The target is a SAM-dependent methyltransferase from Actinomycetes, or possibly one domain of it.

Target sequence: MRKTSIYLLGTGIKGTLHLTIETIQALRASRRVYVLHADDAVIEHVRQYCPDVEDMAPLYEGQTVRDDVYREISRRLVDAALETRPVSFLVHGHPLFLVSATEYTLELAESKGLRVSVLPAVSSFDTLLCDLGIDYGYGVQLYDTSTMLQAGWKPNPNVPLLLFQLASTLNRAVIKDDPDLKALAPIVDLLAPIYGGDHRVQVVWSAAHALESSSINELPIDDLVNTDLQLWRRPTLYVPAKI

Starting minibinder, 94 residues: SNKTVLNLIQEGAEDLPLIIIIVIEGDKVIQVDINIPIEVSAKLENGIITLEQKNVEDEDDRLIFTITPKDDGKTYTVKTNKGEVLTLKRKERR

Computed backbone of the complex, before any changes:
Amino acid sequence: MRKTSIYLLGTGIKGTLHLTIETIQALRASRRVYVLHADDAVIEHVRQYCPDVEDMAPLYEGQTVRDDVYREISRRLVDAALETRPVSFLVHGHPLFLVSATEYTLELAESKGLRVSVLPAVSSFDTLLCDLGIDYGYGVQLYDTSTMLQAGWKPNPNVPLLLFQLASTLNRAVIKDDPDLKALAPIVDLLAPIYGGDHRVQVVWSAAHALESSSINELPIDDLVNTDLQLWRRPTLYVPAKI
Amino acid sequence: SNKTVLNLIQEGAEDLPLIIIIVIEGDKVIQVDINIPIEVSAKLENGIITLEQKNVEDEDDRLIFTITPKDDGKTYTVKTNKGEVLTLKRKERR
Repeated sequence: MRKTSIYLLGTGIKGTLHLTIETIQALRASRRVYVLHADDAVIEHVRQYCPDVEDMAPLYEGQTVRDDVYREISRRLVDAALETRPVSFLVHGHPLFLVSATEYTLELAESKGLRVSVLPAVSSFDTLLCDLGIDYGYGVQLYDTSTMLQAGWKPNPNVPLLLFQLASTLNRAVIKDDPDLKALAPIVDLLAPIYGGDHRVQVVWSAAHALESSSINELPIDDLVNTDLQLWRRPTLYVPAKI
Repeated sequence: SNKTVLNLIQEGAEDLPLIIIIVIEGDKVIQVDINIPIEVSAKLENGIITLEQKNVEDEDDRLIFTITPKDDGKTYTVKTNKGEVLTLKRKERR
């Protein structure tokens, strides 16, 4: 039976509160932990379980296309595991929820015969349920925004809709500036004919630590392009069903 | 950026220790990670950090932590408004 070479792990959304017992055990078993997008408090906490922690956020500074960063991350993880194992990749949220670096690592590790173990974690979908107070177990549409737009998929207006990754709508570049408010125009162009431009939607921010409050901005679809939504804070869009 | 990170872990806990991690930039607290599911405001004055629970319906339920460094620069006393007094140690960076 092969031992795990690479753990793919998530911190959840709120720092130490969302770490699972099994994720902590994987961190303790790891020779090195590679962290992406964890805040300084979380990185410092993780050092209690594995003293050899490398922050991967600086990789964004040397790249113009986000996909190139994700592939470099996967290469570094696999190269590290070939030298010394096990290693962990620890991301904000859930490792298989909208994390391309995780997908590339699975592909590359398989090609090298390395066993990968993916552990469950609290995702931004889970905190969104809490922030909205809604049970989506009866049915929900969940999309990466750019993917839905590029595929030409039209949502069913009778089913609640969740759109993730608003800040990077149709944009693959590593960008330091706040997105233009008009970046959401393709979303309005798709949704307004289906729901009506006066259909009210909610832009949701989940708290990531104890100093932050979760918040919701409720507004008509038409106003998405003329309201400062602080997209740099990476909110999610909730479109309630018309019925 | 010139950030100070205080990683404070309760000494002598039998079960899950209280963990408080505070990120300071200049004279302001910019992040708090605490393993209690509360929302807080934070104040730093003369090396003393006060965390006060927000959005509490009943004032009698509001939790306040006062975090005071001892002279060794490694030990912190955490007092609560409920009468608890805990000793936390600052973990060293690698």

The target's site combines helical residues (T16, L17, D40, A41, E44, H45, R47, Q48) with loops (K14, G15, D39, P51, and H209 to S213). The binder lays β-strands across it, with V32 and V40 hydrogen-bonding backbone to backbone with target A210. All structures and binding changes here come from computer prediction rather than laboratory measurement.

Every mutation is in the binder, and each mutant is built on and compared with the current lead, initially the starting design.

What happens with I19K and P37D?

Result: The pair is predicted to destabilize the complex severely. Binder I19, in strand 2, rests against target H45, and loop residue P37 grazes target L17. The mutant has no reliable placement, so its contacts are unknown. Either new charge could be at fault, as could losing proline's rigidity.

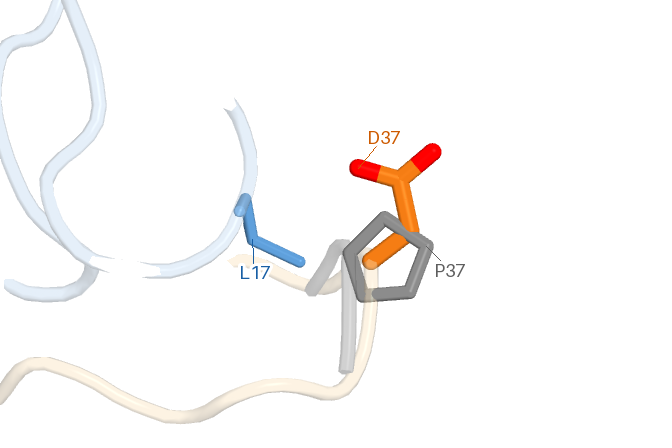
P37D near target L17, with the mutant laid onto the earlier pose, the old side chain gray, the new one orange and target residues blue. Throughout, dashed lines are the polar contacts of just the one model drawn; the text counts only contacts that most of the models share.

How do I9Y and Q31M fare?

Result: They are predicted to stabilize the complex, and the mutant becomes the current lead. In strand 3, M31 keeps glutamine's contacts with target D39 and H209 and adds A41, whose methyl group plausibly suits a flexible, nonpolar neighbor. In strand 1, Y9 loses isoleucine's contact with target Q48 and finds no consistent partner. The contacts point toward methionine, but neither mutation is tested alone.

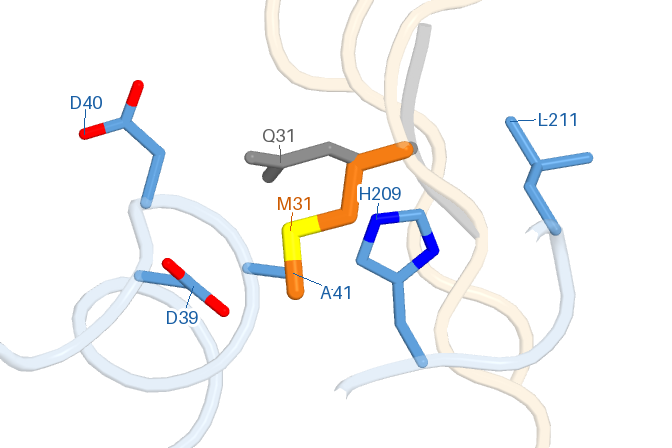
Q31M among target D39, A41 and H209.

What do N7G and R93H do?

Result: This combination is predicted to be advantageous and is carried forward. Glycine nearly removes strand 1's contact with target E44 at position 7. Loop residue R93 forms a salt bridge with target E44 but sits near the positive R47, whereas the mostly neutral H93 packs against R47. Binder Y9 now hydrogen-bonds to target H45 and touches Q48. Less repulsion and a better-seated tyrosine may outweigh the lost bridge.

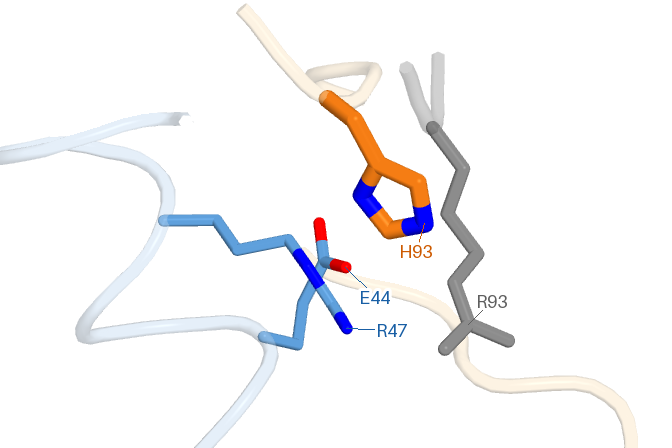
R93H beside target E44 and R47.

What comes of the loop mutations N35L and K54H?

Result: The prediction is strongly damaging. Before and after, position 35 only brushes target T16 and L17, and position 54 target S213, which explains little. Elsewhere, binder L18 reaches target Q48 while Y9 loses both H45 and Q48, suggesting an indirect shift in the fit.

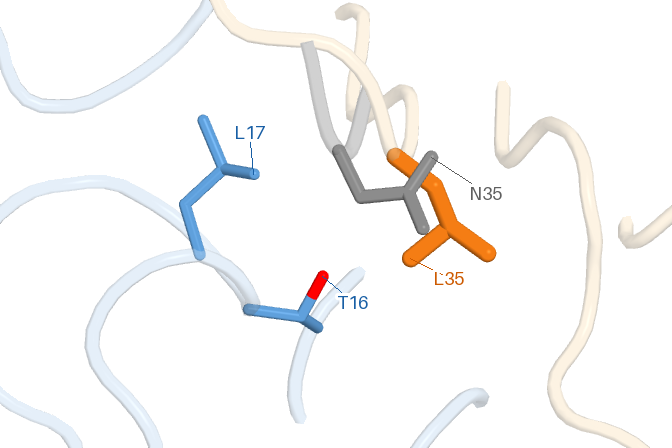
N35L near target T16 and L17.

How does the complex respond to I21Y and A42G?

Result: It is predicted to be greatly destabilized, and no dependable binding arrangement emerges. Binder I21, in strand 2, nestles against target A41, E44 and H45, where tyrosine may be too bulky. Binder A42 hardly reaches target L211, but glycine there could loosen strand 4.

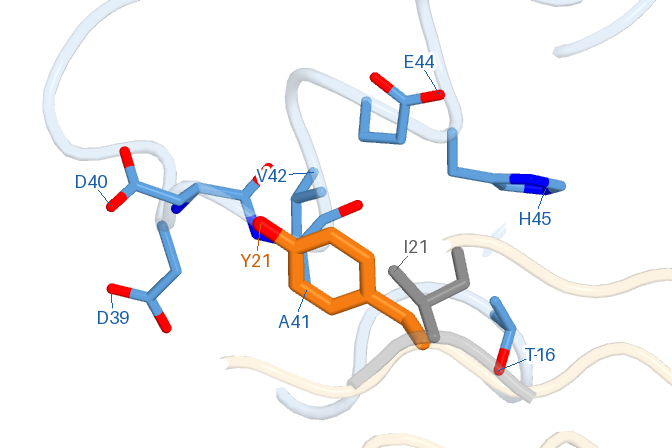
I21Y, laid onto the earlier pose, among target A41, E44 and H45.

What about I21V with the reversion M31Q?

Result: The pair is predicted to be tolerated, with no clear gain, so the current lead stays. The shorter V21 keeps target A41 and E44 but loses H45, which binder I19 picks up. Q31 trades packing against target A41 for a hydrogen bond to its backbone. Binder D33 loses target G15, while I34 and N35 engage T16. These exchanges may roughly cancel.

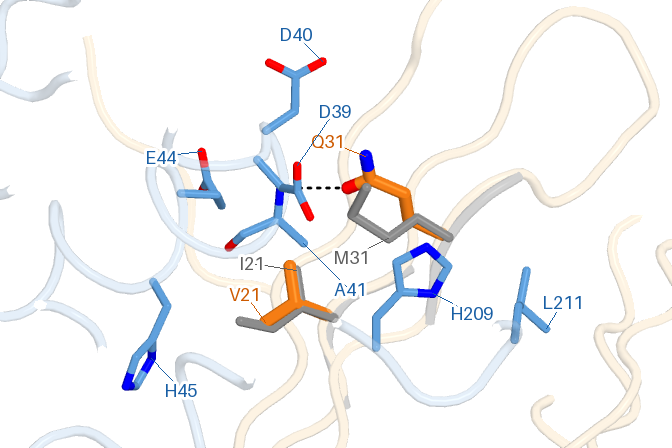
M31Q and I21V with target D39, A41, E44, H45 and H209.

What is the effect of D33E and I36F?

Result: Together they are predicted to destabilize the complex. Binder D33, in strand 3, lies against target G15 and hydrogen-bonds to the side chain and backbone of T16. Glutamate keeps those bonds and reaches target A41 and H209, but leaves G15 and brings its charge near the acidic D39, a likely cost. Loop position 36 still only skims target L17, and binder P37 loses its contact there.

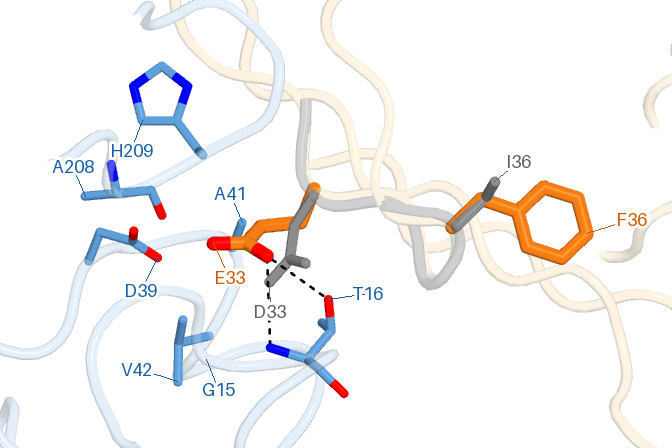
D33E and I36F, with target G15, T16, D39, A41 and H209.

Where do I19H and K91Q take the design?

Result: A more stable complex is predicted, making this the current lead. Where I19 has only glancing contacts, histidine hydrogen-bonds to target T16 and packs against H45. Loop residue K91 simply leans on target Q48, whereas glutamine, whose amide both donates and accepts, hydrogen-bonds to Q48 and to the side chain and backbone of E44. Either set of bonds could supply the gain, despite binder P37 slipping off target L17.

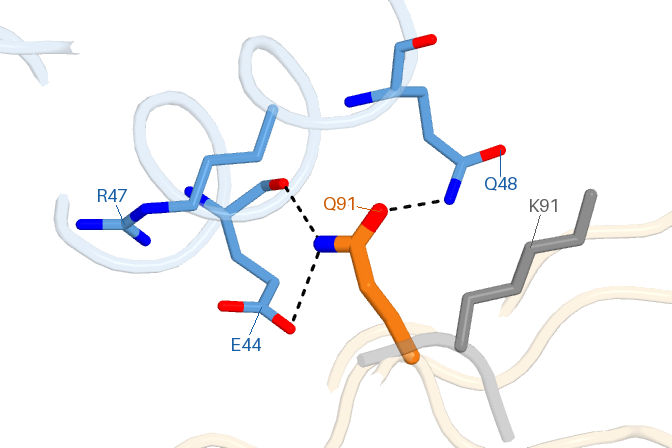
K91Q beside target E44, R47 and Q48.

How do I36L and T77I perform?

Result: They are predicted to be damaging. Position 36 remains at the fringe of target L17, and position 77, in strand 7, has no lasting target contact with either side chain. The contacts do not explain the loss.

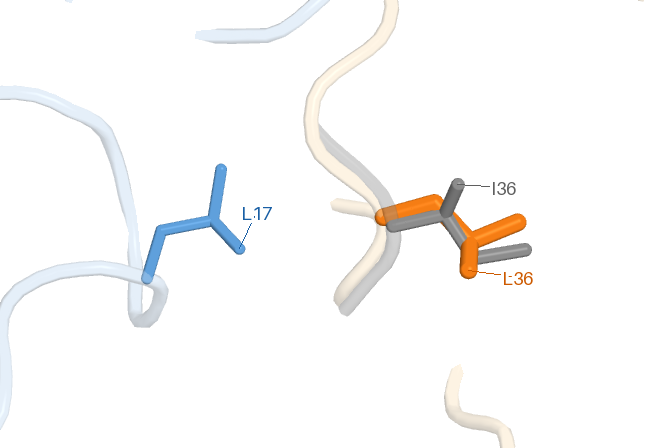
I36L near target L17.

What follows from V29A and I30D?

Result: Severe destabilization is predicted, with no trustworthy placement on the target. The original strand 3 residues only graze it, V29 at target L211 and I30 at H209 and L211. Alanine and especially aspartate favor strands less than β-branched residues do, so the pair may unsettle the segment carrying binder M31, V32 and D33.

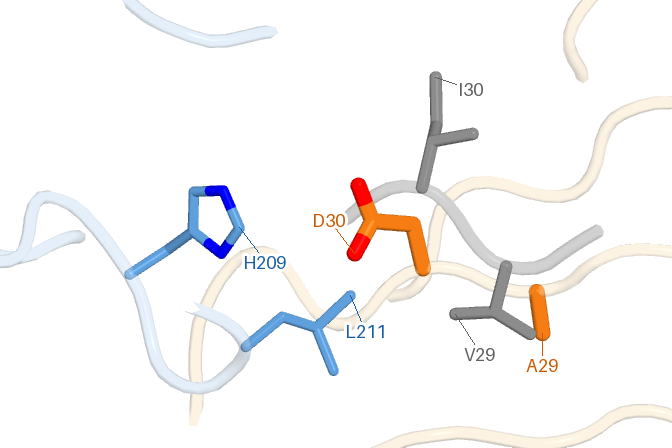
I30D and V29A, laid onto the earlier pose, near target H209 and L211.

What if I21V is paired with Q91I?

Result: This mutant is predicted to destabilize the complex. V21 again falls short of target H45. I91 still touches target Q48, but its hydrocarbon side chain cannot reproduce glutamine's hydrogen bonds, and binder H93 switches its bond from target E44 to Q48. Since I21V is tolerated in an earlier pairing, the lost polar network is the likelier cause.

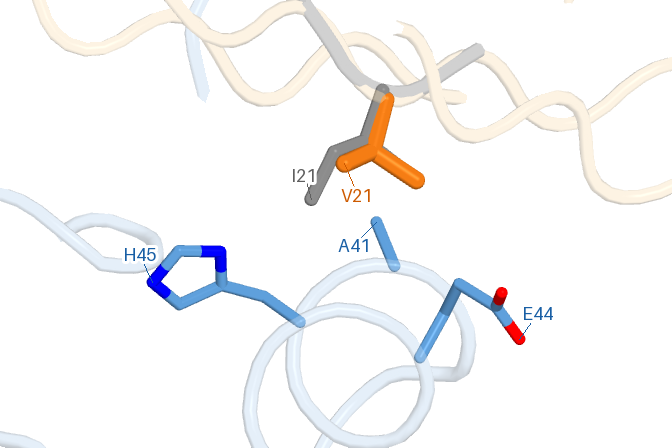
I21V beside target A41, E44 and H45.

What do Q91H and H93Y bring?

Result: The two are predicted to be damaging. H91 keeps a hydrogen bond to target Q48 but loses those to E44. Y93 retains histidine's bond to target E44 and adds one to its backbone, and both rings touch target R47. The contacts offer no clear explanation, though glutamine may bridge target E44 and Q48 with better geometry.

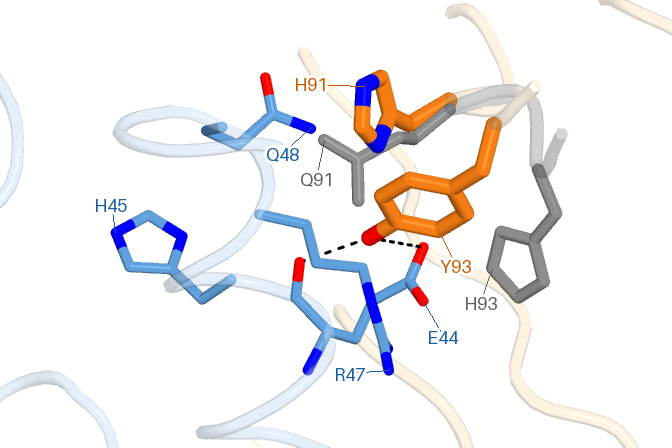
Q91H and H93Y with target E44, R47 and Q48.

How do Y9F and E39F compare with the current lead?

Result: Predicted stability is essentially unchanged, and they are not kept. F9 loses the hydrogen bond to target H45 but still packs against H45 and Q48. In the binder's loop, F39 gives up glutamate's bond to target S213, keeps touching E212 and S213, and adds L211. Neither bond appears essential when a ring supplies packing, although opposing effects could be hidden.

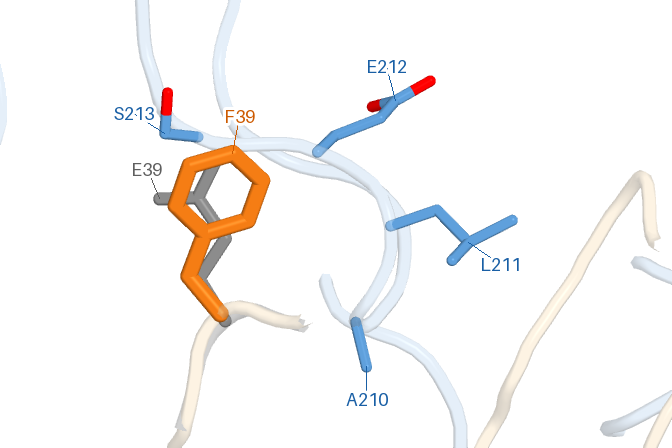
E39F beside target L211, E212 and S213.

What happens when Y9R accompanies I21V?

Result: The prediction is a less stable complex. Arginine abandons target H45 and scarcely reaches Q48, and V21 also loses H45. Binder H19 moves its hydrogen bond from target T16 to Q48, while Q91 loses its own bond to Q48. The tyrosine ring may help organize this patch, though valine could share the blame.

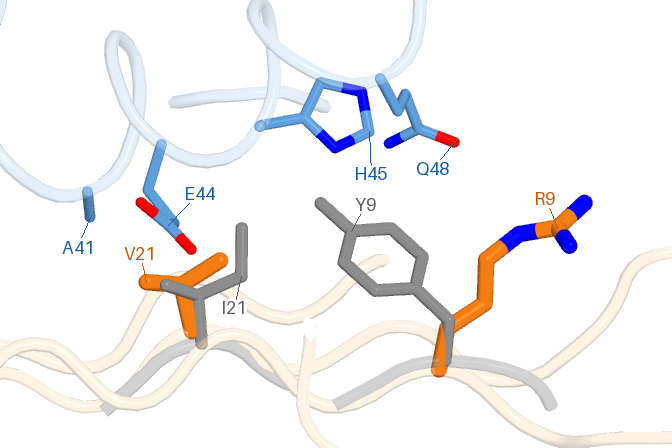
I21V and Y9R with target A41, E44, H45 and Q48.

What is the outcome of I21D and D33N?

Result: They are predicted to be highly damaging. D21 replaces isoleucine's packing with hydrogen bonds to target T16 and H45, while N33 loses T16 and touches only G15. Binder Y9 loses target H45 and H19 its bond to T16, although V5 gains target A41. Placing a charge in a packed spot and disrupting the original T16 bonds probably both cost.

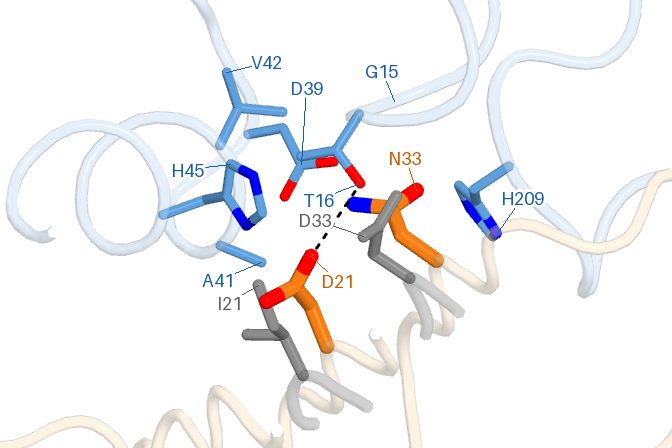
D33N and I21D with target G15, T16, A41 and H45.

How does M31Q behave alongside I38F?

Result: A large destabilization is predicted. Q31 hydrogen-bonds to target D39 and keeps H209 but loses A41. Loop position 38 hardly touches target K14 and A210 either way. Because glutamine at 31 is tolerated in an earlier mutant, phenylalanine may be straining the loop, but the contacts do not account for so large a drop.

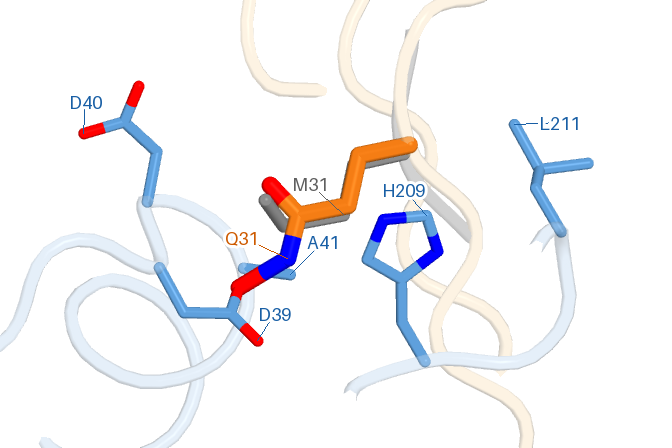
M31Q among target D39, A41 and H209.

The best design carries N7G, I9Y, I19H, Q31M, K91Q and R93H. It is predicted to form a far more stable complex than the start, with a confidently modelled interface.

Final sequence: SNKTVLGLYQEGAEDLPLHIIIVIEGDKVIMVDINIPIEVSAKLENGIITLEQKNVEDEDDRLIFTITPKDDGKTYTVKTNKGEVLTLKRQEHR

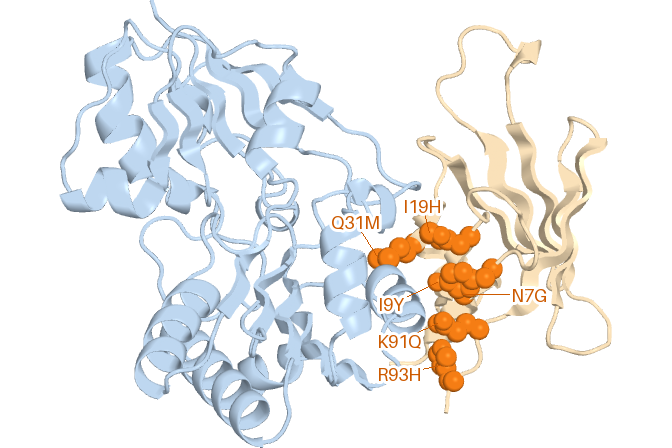
The final complex, with the target pale blue, the binder pale orange and side chains that differ from the start as orange spheres.

For this target, the predictions favor a strand scaffold that keeps binder V32 and V40 bonded to the backbone of target A210, with K3 facing target D40. Around target A41, they favor moderately sized nonpolar side chains, as in binder I21, V23 and M31. Target T16 is best served by the short D33 together with H19, and target H45 and Q48 by an aromatic ring at binder position 9. Along target E44 and Q48, the preference is for the neutral hydrogen bonders Q91 and H93, with glycine at 7.

Because the mutations come in pairs, individual preferences remain inferences. The predictions disfavor tyrosine or aspartate at binder position 21, glutamate or asparagine at 33, arginine at 9, and isoleucine or histidine at 91. They also argue for preserving binder residues 29, 30 and 35 to 38, which make little contact but may hold the interface in shape.